Redesigning a Nanobody Against a Tat Pathway Signal Sequence Domain Protein

The target is a Tat pathway signal sequence domain protein, and the sequence used may be just one domain of it. Its binding site combines strands with adjoining loops and presents aromatic, polar and charged side chains.

Target sequence: MRKSRLALSGAAAAGAIAISGLAAAPMASASAAASVTGSYAYYNSSTNVLTSRDTRVDGVSSVAQLRYVSNGTTYIATLTNSQGSGEQAQAQSSGLRGSVYVRACLNNRSAGTGVYGCSGWVATAA

Starting binder, a nanobody of 115 residues: QVQLQESGGGLVQAGGSLRLSCAVSGISSIPDFVYWYRQAPGKQRELVAIISSSGTTDYADSAKGRFTISRDNTKNTVYLQMDNLKPEDTAVYYCNALLEGNDYWGQGTQVTVSS

In silico complex, binder last:
């Protein structure tokens, strides 16, 4: 089992739309899962570990994304699973606070698609 | 403690069949996904089949048409029915359960297919 550190800073989120003011704390303060066909993402709010697991045999990489706000800016950290069909990748976050969201996506790296086919965002906690 | 126990391996002649079982214990909920892998001597581990908690399945090309993954939720057990076995199917077969972002592995069961 391999783990990587998630980048806490970096590229601004695509479509950097300001999130409305004082959002209520998410009701889902526990860990959360998201999925689409071929990709499973899980954020463990107790350990701060993000998991991306490939759930199909199709050569398409699974992707997990974590959305968070830092200093008023929304960021998306991306974990692309390059381990092959059925395998998973993990990364641990640190220093996140407040509302955090997870989603599952795909990336057909051989076809050069980039990240696509994402689930909706699922609320979790830092 | 989550534990996975494989069984059903053994020696079989080419063309024969085996049914592997993966019994999952120590959990209160059904695993999100269960995978069968195999590893032949000197080779990398390869995926064979996947089954979801809802029963959706997928197979590697080497397994399609010959192997069937299934589950019995009342026994929390996942099966791999292997038909028309070939010498190249010789490997240690492992089950792996994915539950809430954690993966759990069994110790493996040896399948040997003689020509």
């Amino acid at each position: 089992m391999r783990k990587s550190r998630l980048a806490l800073s970096g590229a601004a989120a695509a479509g950097a739309i300001a999130i409305s003011g004082l959002a209520a704390a998410p009701m889902a303060s526990a860990s959360a899962a998201a999925s689409v066909t071929g990709s499973y993402a899980y954020y463990n709010s107790s350990t701060n570990v993000l998991t991306s697991r490939d759930t199909r045999v199709d050569g398409v990489s699974s992707v997990a994304q974590l959305r968070y706000v830092s200093n008023g800016t929304t960021y998306i950290a991306t974990l692309t699973n390059s381990q092959g069909s059925g395998e998973q990748a993990q990364a641990q976050s640190s220093g996140l606070r407040g509302s955090v969201y997870v989603r599952a996506c795909l990336n057909n790296r051989s076809a050069g698609t980039g990240v696509y086919g994402c689930s909706g965002w699922v609320a979790t906690a830092a | 403690q989550v534990q996975l126990q494989e069984s059903g391996g053994g020696l079989v002649q080419a063309g024969g069949s085996l049914r592997l079982s993966c019994a999952v214990s120590g959990i209160s909920s059904i695993p999100d996904f269960v995978y069968w892998y195999r590893q032949a001597p000197g080779k990398q581990r390869e995926l064979v089949a996947i089954i979801s908690s809802s029963g959706t399945t997928d197979y590697a090309d080497s397994a399609k048409g010959r192997f069937t993954i299934s589950r019995d939720n009342t026994k929390n057990t996942v099966y791999l029915q292997m038909d028309n076995l070939k010498p190249e199917d010789t490997a240690v077969y492992y089950c792996n359960a994915l539950l809430e972002g954690n993966d759990y592995w069994g110790q493996g069961t040896q399948v040997t297919v003689s020509s």

Residues are numbered sequentially along each chain, with no antibody numbering scheme. On the target, the strands contribute Tyr40, Tyr42, Thr51, Arg53, Asp54, Gln88 and Gln90, and the loops contribute Thr55, Arg56, Val57, Ser85, Gly86 and Glu87. The nanobody meets them with its three binding loops, CDR1 to CDR3, and part of its framework. Each round makes replacements in the parent sequence, the best design so far. All structures and outcomes are computed predictions, and real binding may differ.

The first round makes the replacement Phe33Gly in CDR1, and the variant is predicted to engage the target far less strongly than the parent sequence. Phe33 rests against the target's Tyr40 and Thr55, whereas the glycine variant cannot be placed reliably on the target. Glycine removes the side chain and also frees the backbone, so a more flexible loop may be responsible.

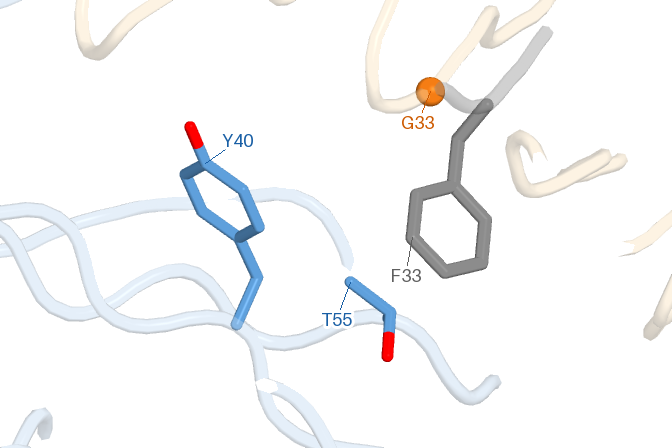
Phe33Gly is shown near target Tyr40 and Thr55, with the old side chain in gray, the new residue in orange and target residues in blue. Each close-up shows one of several predicted models, with close polar atoms joined by dashes; the text follows the consensus of the predictions, so the two can differ.

Round two makes Asp58Ile in CDR2. Judged against the parent sequence, the variant's predicted hold on the target is much looser. Asp58 lies against the target's Arg56 and Val57, forming a salt bridge with the arginine and a hydrogen bond to the valine's backbone. Isoleucine can supply neither polar interaction, which probably explains why no dependable binding arrangement emerges.

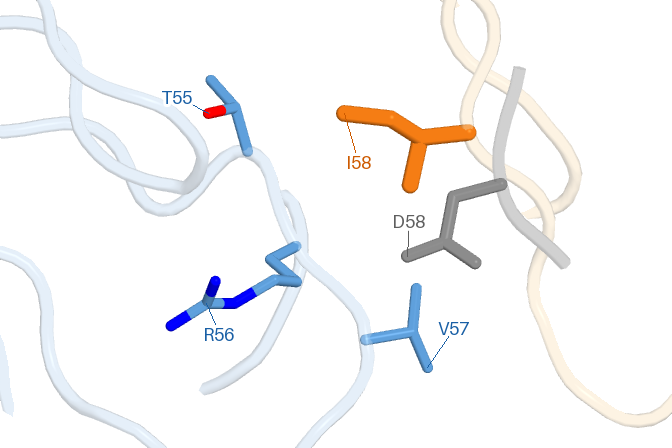
Asp58Ile is shown with target Thr55, Arg56 and Val57.

In round three, the binder carrying Phe33Trp shows a large loss of predicted affinity relative to the parent sequence. Tryptophan is still aromatic, yet the binder's position becomes uncertain. Its double ring may be too bulky for the space phenylalanine occupies beside the target's Tyr40 and Thr55.

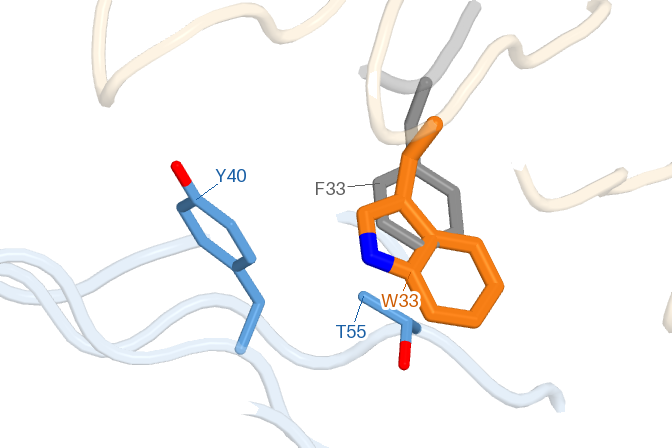
Phe33Trp is shown with target Tyr40 and Thr55.

For the binder carrying Asp58Asn, in round four, the modelled association is strongly disfavored relative to the parent sequence. Asparagine has nearly the shape of aspartate and can form hydrogen bonds, but it too leaves the complex poorly defined. Both replacements at this position remove the negative charge, suggesting that the salt bridge to the target's Arg56 matters.

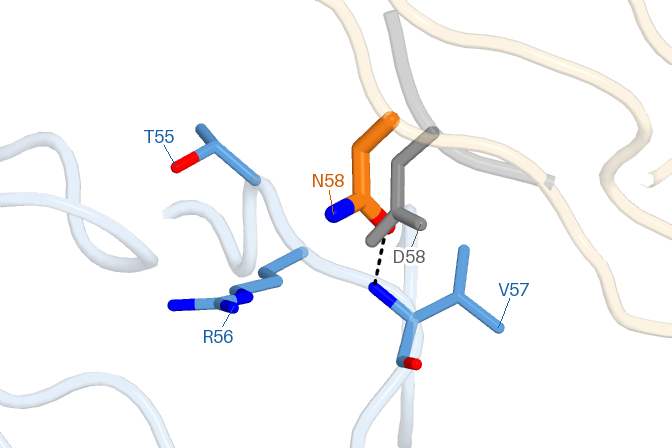
Asp58Asn is shown with target Thr55, Arg56 and Val57.

Round five makes Asp103Ser in CDR3, and one would expect this variant to bind more tightly than the parent sequence. Asp103 forms a hydrogen bond with the target's Gln88, while the smaller, neutral serine only grazes Gln88 and Arg53. The contacts do not explain the gain, since a hydrogen bond disappears and little takes its place. Ser103 is carried forward in the new parent sequence.

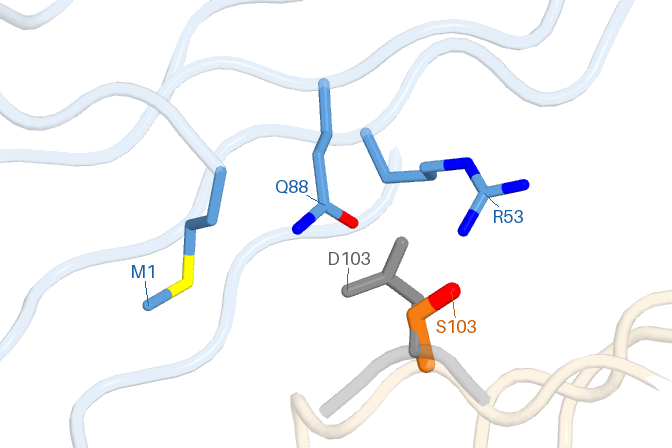
Asp103Ser is shown with target Met1, Arg53 and Gln88.

Round six combines Tyr35Asn in CDR1 with Leu98Ser in CDR3. Should these be adopted, the model predicts that the target will be held far more weakly than by the parent sequence. Tyr35 lies against the target's Arg53 and Gly86 and forms hydrogen bonds with Arg53 and the backbone of Asp54. Leu98 covers the target's Tyr40 and Arg53. Two small polar side chains probably leave this surface exposed, and no reliable complex results, although the loss cannot be assigned to either replacement.

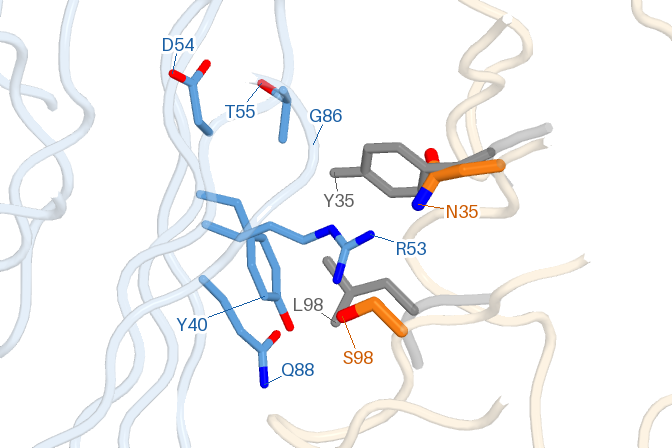
Tyr35Asn and Leu98Ser are shown with target Tyr40, Arg53, Asp54, Thr55, Gly86 and Gln88.

The Phe33Glu variant of round seven is predicted to engage the target much less strongly than the parent sequence. The ring's contacts with the target's Tyr40 and Thr55 give way to an uncertain placement. A carboxylate is costly to shield from water, and here it might also be repelled by the target's nearby Asp54.

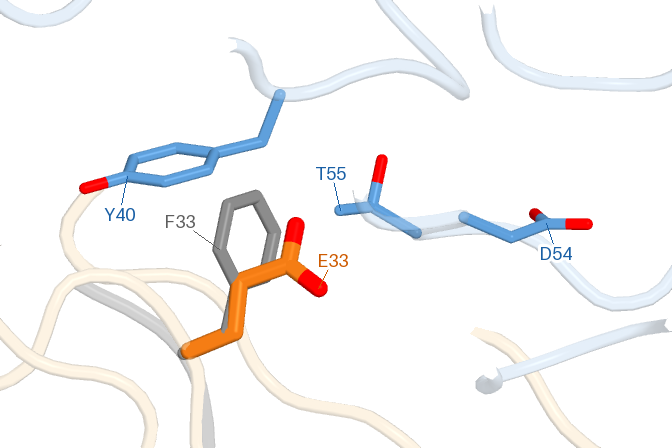
Phe33Glu, laid onto the earlier design's pose, is shown with target Tyr40, Asp54 and Thr55.

Round eight pairs Tyr35Lys with Tyr59Phe in CDR2. Judged against the parent sequence, the variant's computed hold is far looser. Lysine exchanges the ring of Tyr35 for a flexible, positive chain beside the target's positive Arg53. Tyr59 only brushes the target's Val57, so position 35 is the likelier reason that the binder finds no settled position, though the two changes are not separated.

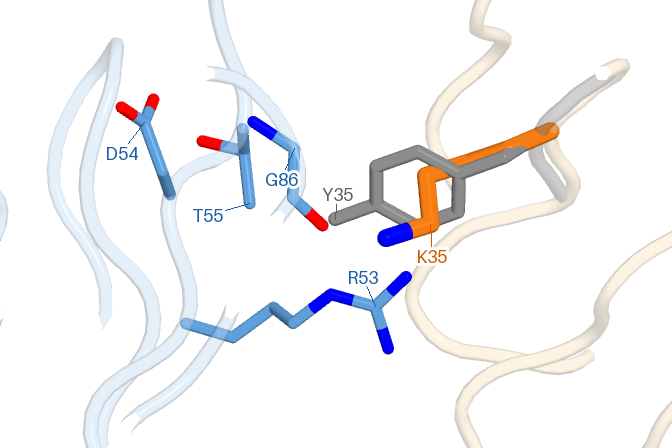
Tyr35Lys, laid onto the earlier design's pose, is shown with target Arg53, Asp54, Thr55 and Gly86.

In round nine, the binder carrying Phe33Ala shows essentially no change in predicted affinity, and the parent sequence is retained. Alanine makes no lasting contact with the target, so the phenylalanine's contacts with Tyr40 and Thr55 appear dispensable. The earlier losses at position 33 therefore more likely reflect what was introduced: flexibility with glycine, bulk with tryptophan and charge with glutamate.

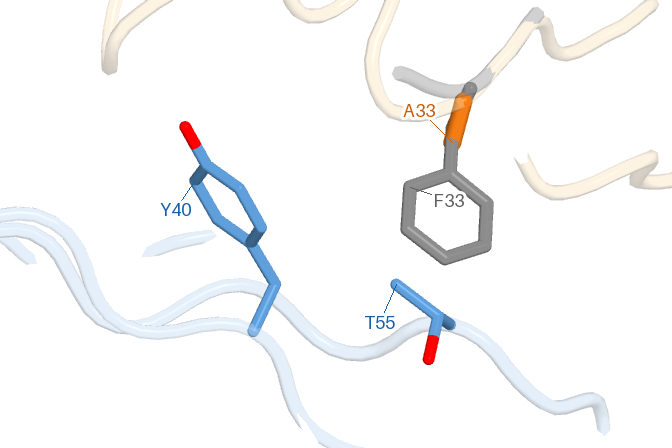
Phe33Ala is shown with target Tyr40 and Thr55.

For the binder carrying Tyr35Arg and Tyr59Trp, in round ten, the predicted association is heavily disfavored relative to the parent sequence. Again no trustworthy complex appears. Arginine has a flat end group and donates hydrogen bonds, but it brings like charge toward the target's Arg53. The larger ring at position 59, near the target's Val57, could also contribute.

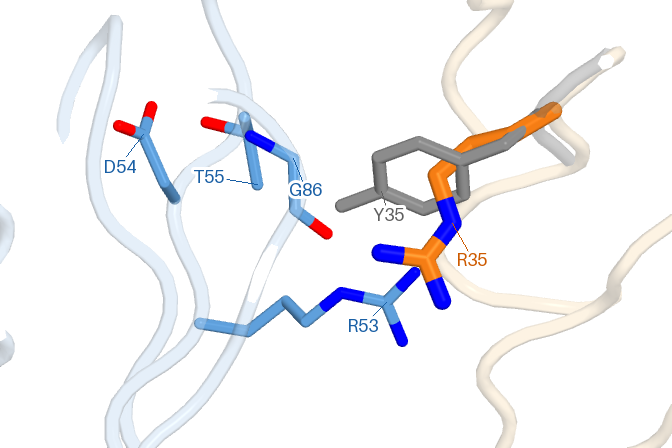
Tyr35Arg, laid onto the earlier design's pose, is shown with target Arg53, Asp54, Thr55 and Gly86.

Round eleven makes Glu100Asp in CDR3, and one would expect the variant to bind about as tightly as the parent sequence. Both side chains lean on the target's Tyr42 and carry the same charge, so the extra length of glutamate seems unimportant. The replacement is not kept.

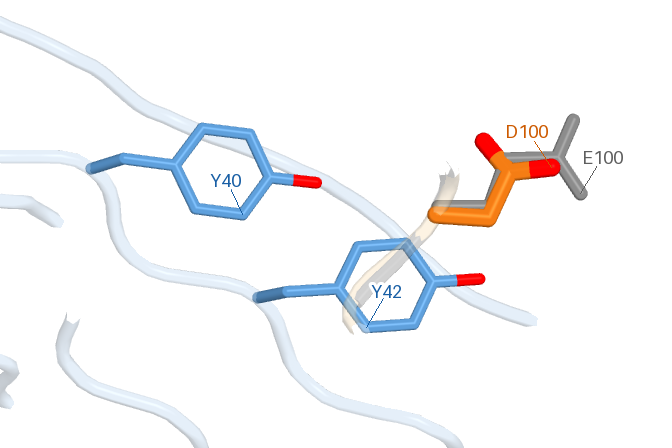
Glu100Asp is shown with target Tyr40 and Tyr42.

Round twelve combines Asp32Thr in CDR1 with Asn96Asp in CDR3. Should both be adopted, the target is predicted to be held about as tightly as by the parent sequence. Thr32 still touches the target's Tyr40 but lacks the hydrogen bond that Asp32 makes to it. Asp96 turns a hydrogen bond with the target's Arg53 into a salt bridge, while the backbone of binder Gly101 loses a hydrogen bond to Tyr40. Gains and losses may cancel, and neither replacement is carried forward.

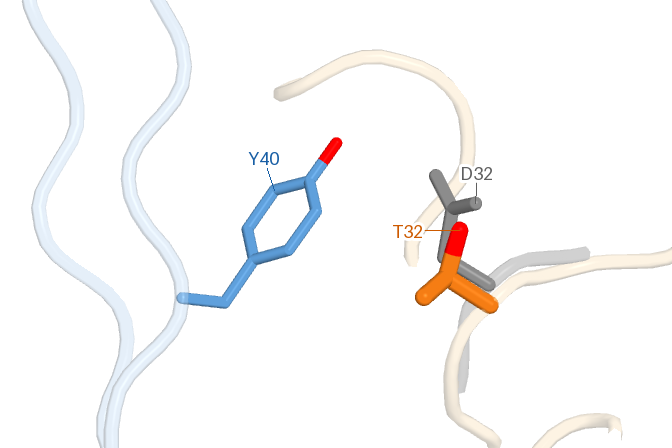
Asp32Thr is shown with target Tyr40.

The Tyr35Leu variant of round thirteen is predicted to engage the target far less strongly than the parent sequence. This time position 35 changes alone, and that suffices to leave the complex ill defined. Leucine is hydrophobic but has neither a flat ring to lay against the target's Arg53 and Gly86 nor a hydroxyl for hydrogen bonding. Tyrosine's combination of the two, absent from every substitute tried here, is probably what suits this spot.

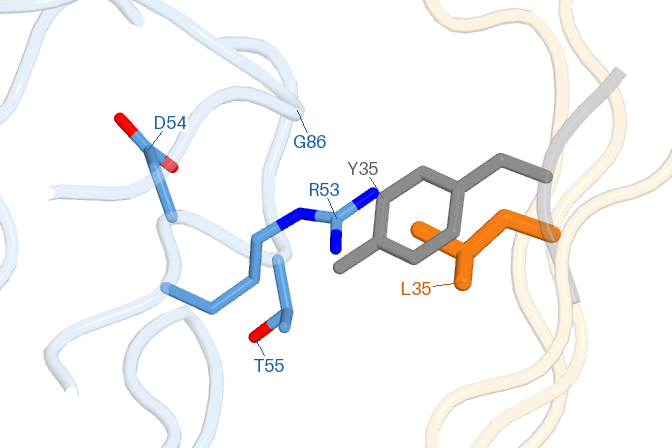
Tyr35Leu is shown with target Arg53, Asp54, Thr55 and Gly86.

Round fourteen pairs Phe33Tyr with Leu98Phe. Judged against the parent sequence, the variant's predicted hold is firmer. Tyr33 keeps the contacts with the target's Tyr40 and Thr55. Phe98 covers the target's Tyr40 and Arg53 as leucine did and also reaches Thr51 and Gln88, although binder Gly101 loses its backbone hydrogen bond to Tyr40. A broad ring suits aromatic and arginine neighbors, so wider coverage is a plausible explanation, but neither replacement is tested alone. Both enter the parent sequence.

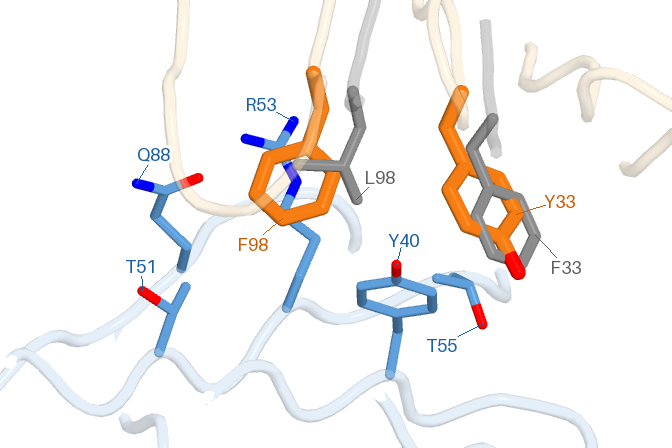
Leu98Phe and Phe33Tyr are shown with target Tyr40, Thr51, Arg53, Thr55 and Gln88.

In round fifteen, the binder carrying Ile50Arg in CDR2 shows a large loss of predicted affinity compared with the parent sequence. Ile50 nestles against the target's Thr55, Arg56 and Val57, whereas the arginine variant has no reliable placement. A long, positive side chain probably fits poorly against this partly nonpolar loop and may repel Arg56.

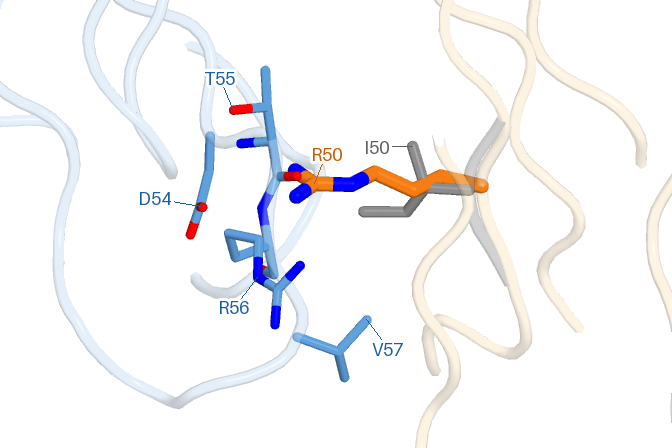
Ile50Arg, laid onto the earlier design's pose, is shown with target Asp54, Thr55, Arg56 and Val57.

The best design overall carries Phe33Tyr, Leu98Phe and Asp103Ser. It is predicted to bind far better than the starting nanobody, with moderate confidence in the modelled interface.

Final sequence: QVQLQESGGGLVQAGGSLRLSCAVSGISSIPDYVYWYRQAPGKQRELVAIISSSGTTDYADSAKGRFTISRDNTKNTVYLQMDNLKPEDTAVYYCNAFLEGNSYWGQGTQVTVSS

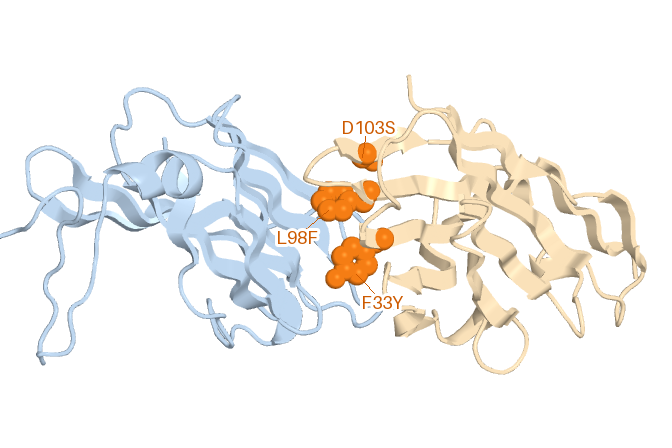
The whole final complex is shown with the target in pale blue, the binder in pale orange and the side chains that differ from the start as orange spheres.

Against this target, the predictions favor a tyrosine at binder position 35 to meet Arg53, Asp54 and Gly86, a negative aspartate at 58 to pair with Arg56, and a compact hydrophobic residue such as isoleucine at 50 against the Thr55 to Val57 loop. They also favor serine over aspartate at 103, and phenylalanine at 98 together with tyrosine at 33 around the target's Tyr40. Position 33 tolerates alanine, and position 100 accepts either acidic residue. In the framework, Tyr37 forms hydrogen bonds with the target's Arg53 and Gly86, Arg45 pairs with Glu87, and Leu47 covers Val57 and Ser85, though none of these binder positions is varied. The changes to avoid, according to the predictions, are replacing Tyr35, removing the charge at 58, putting arginine at 50, and placing glycine, tryptophan or glutamate at 33.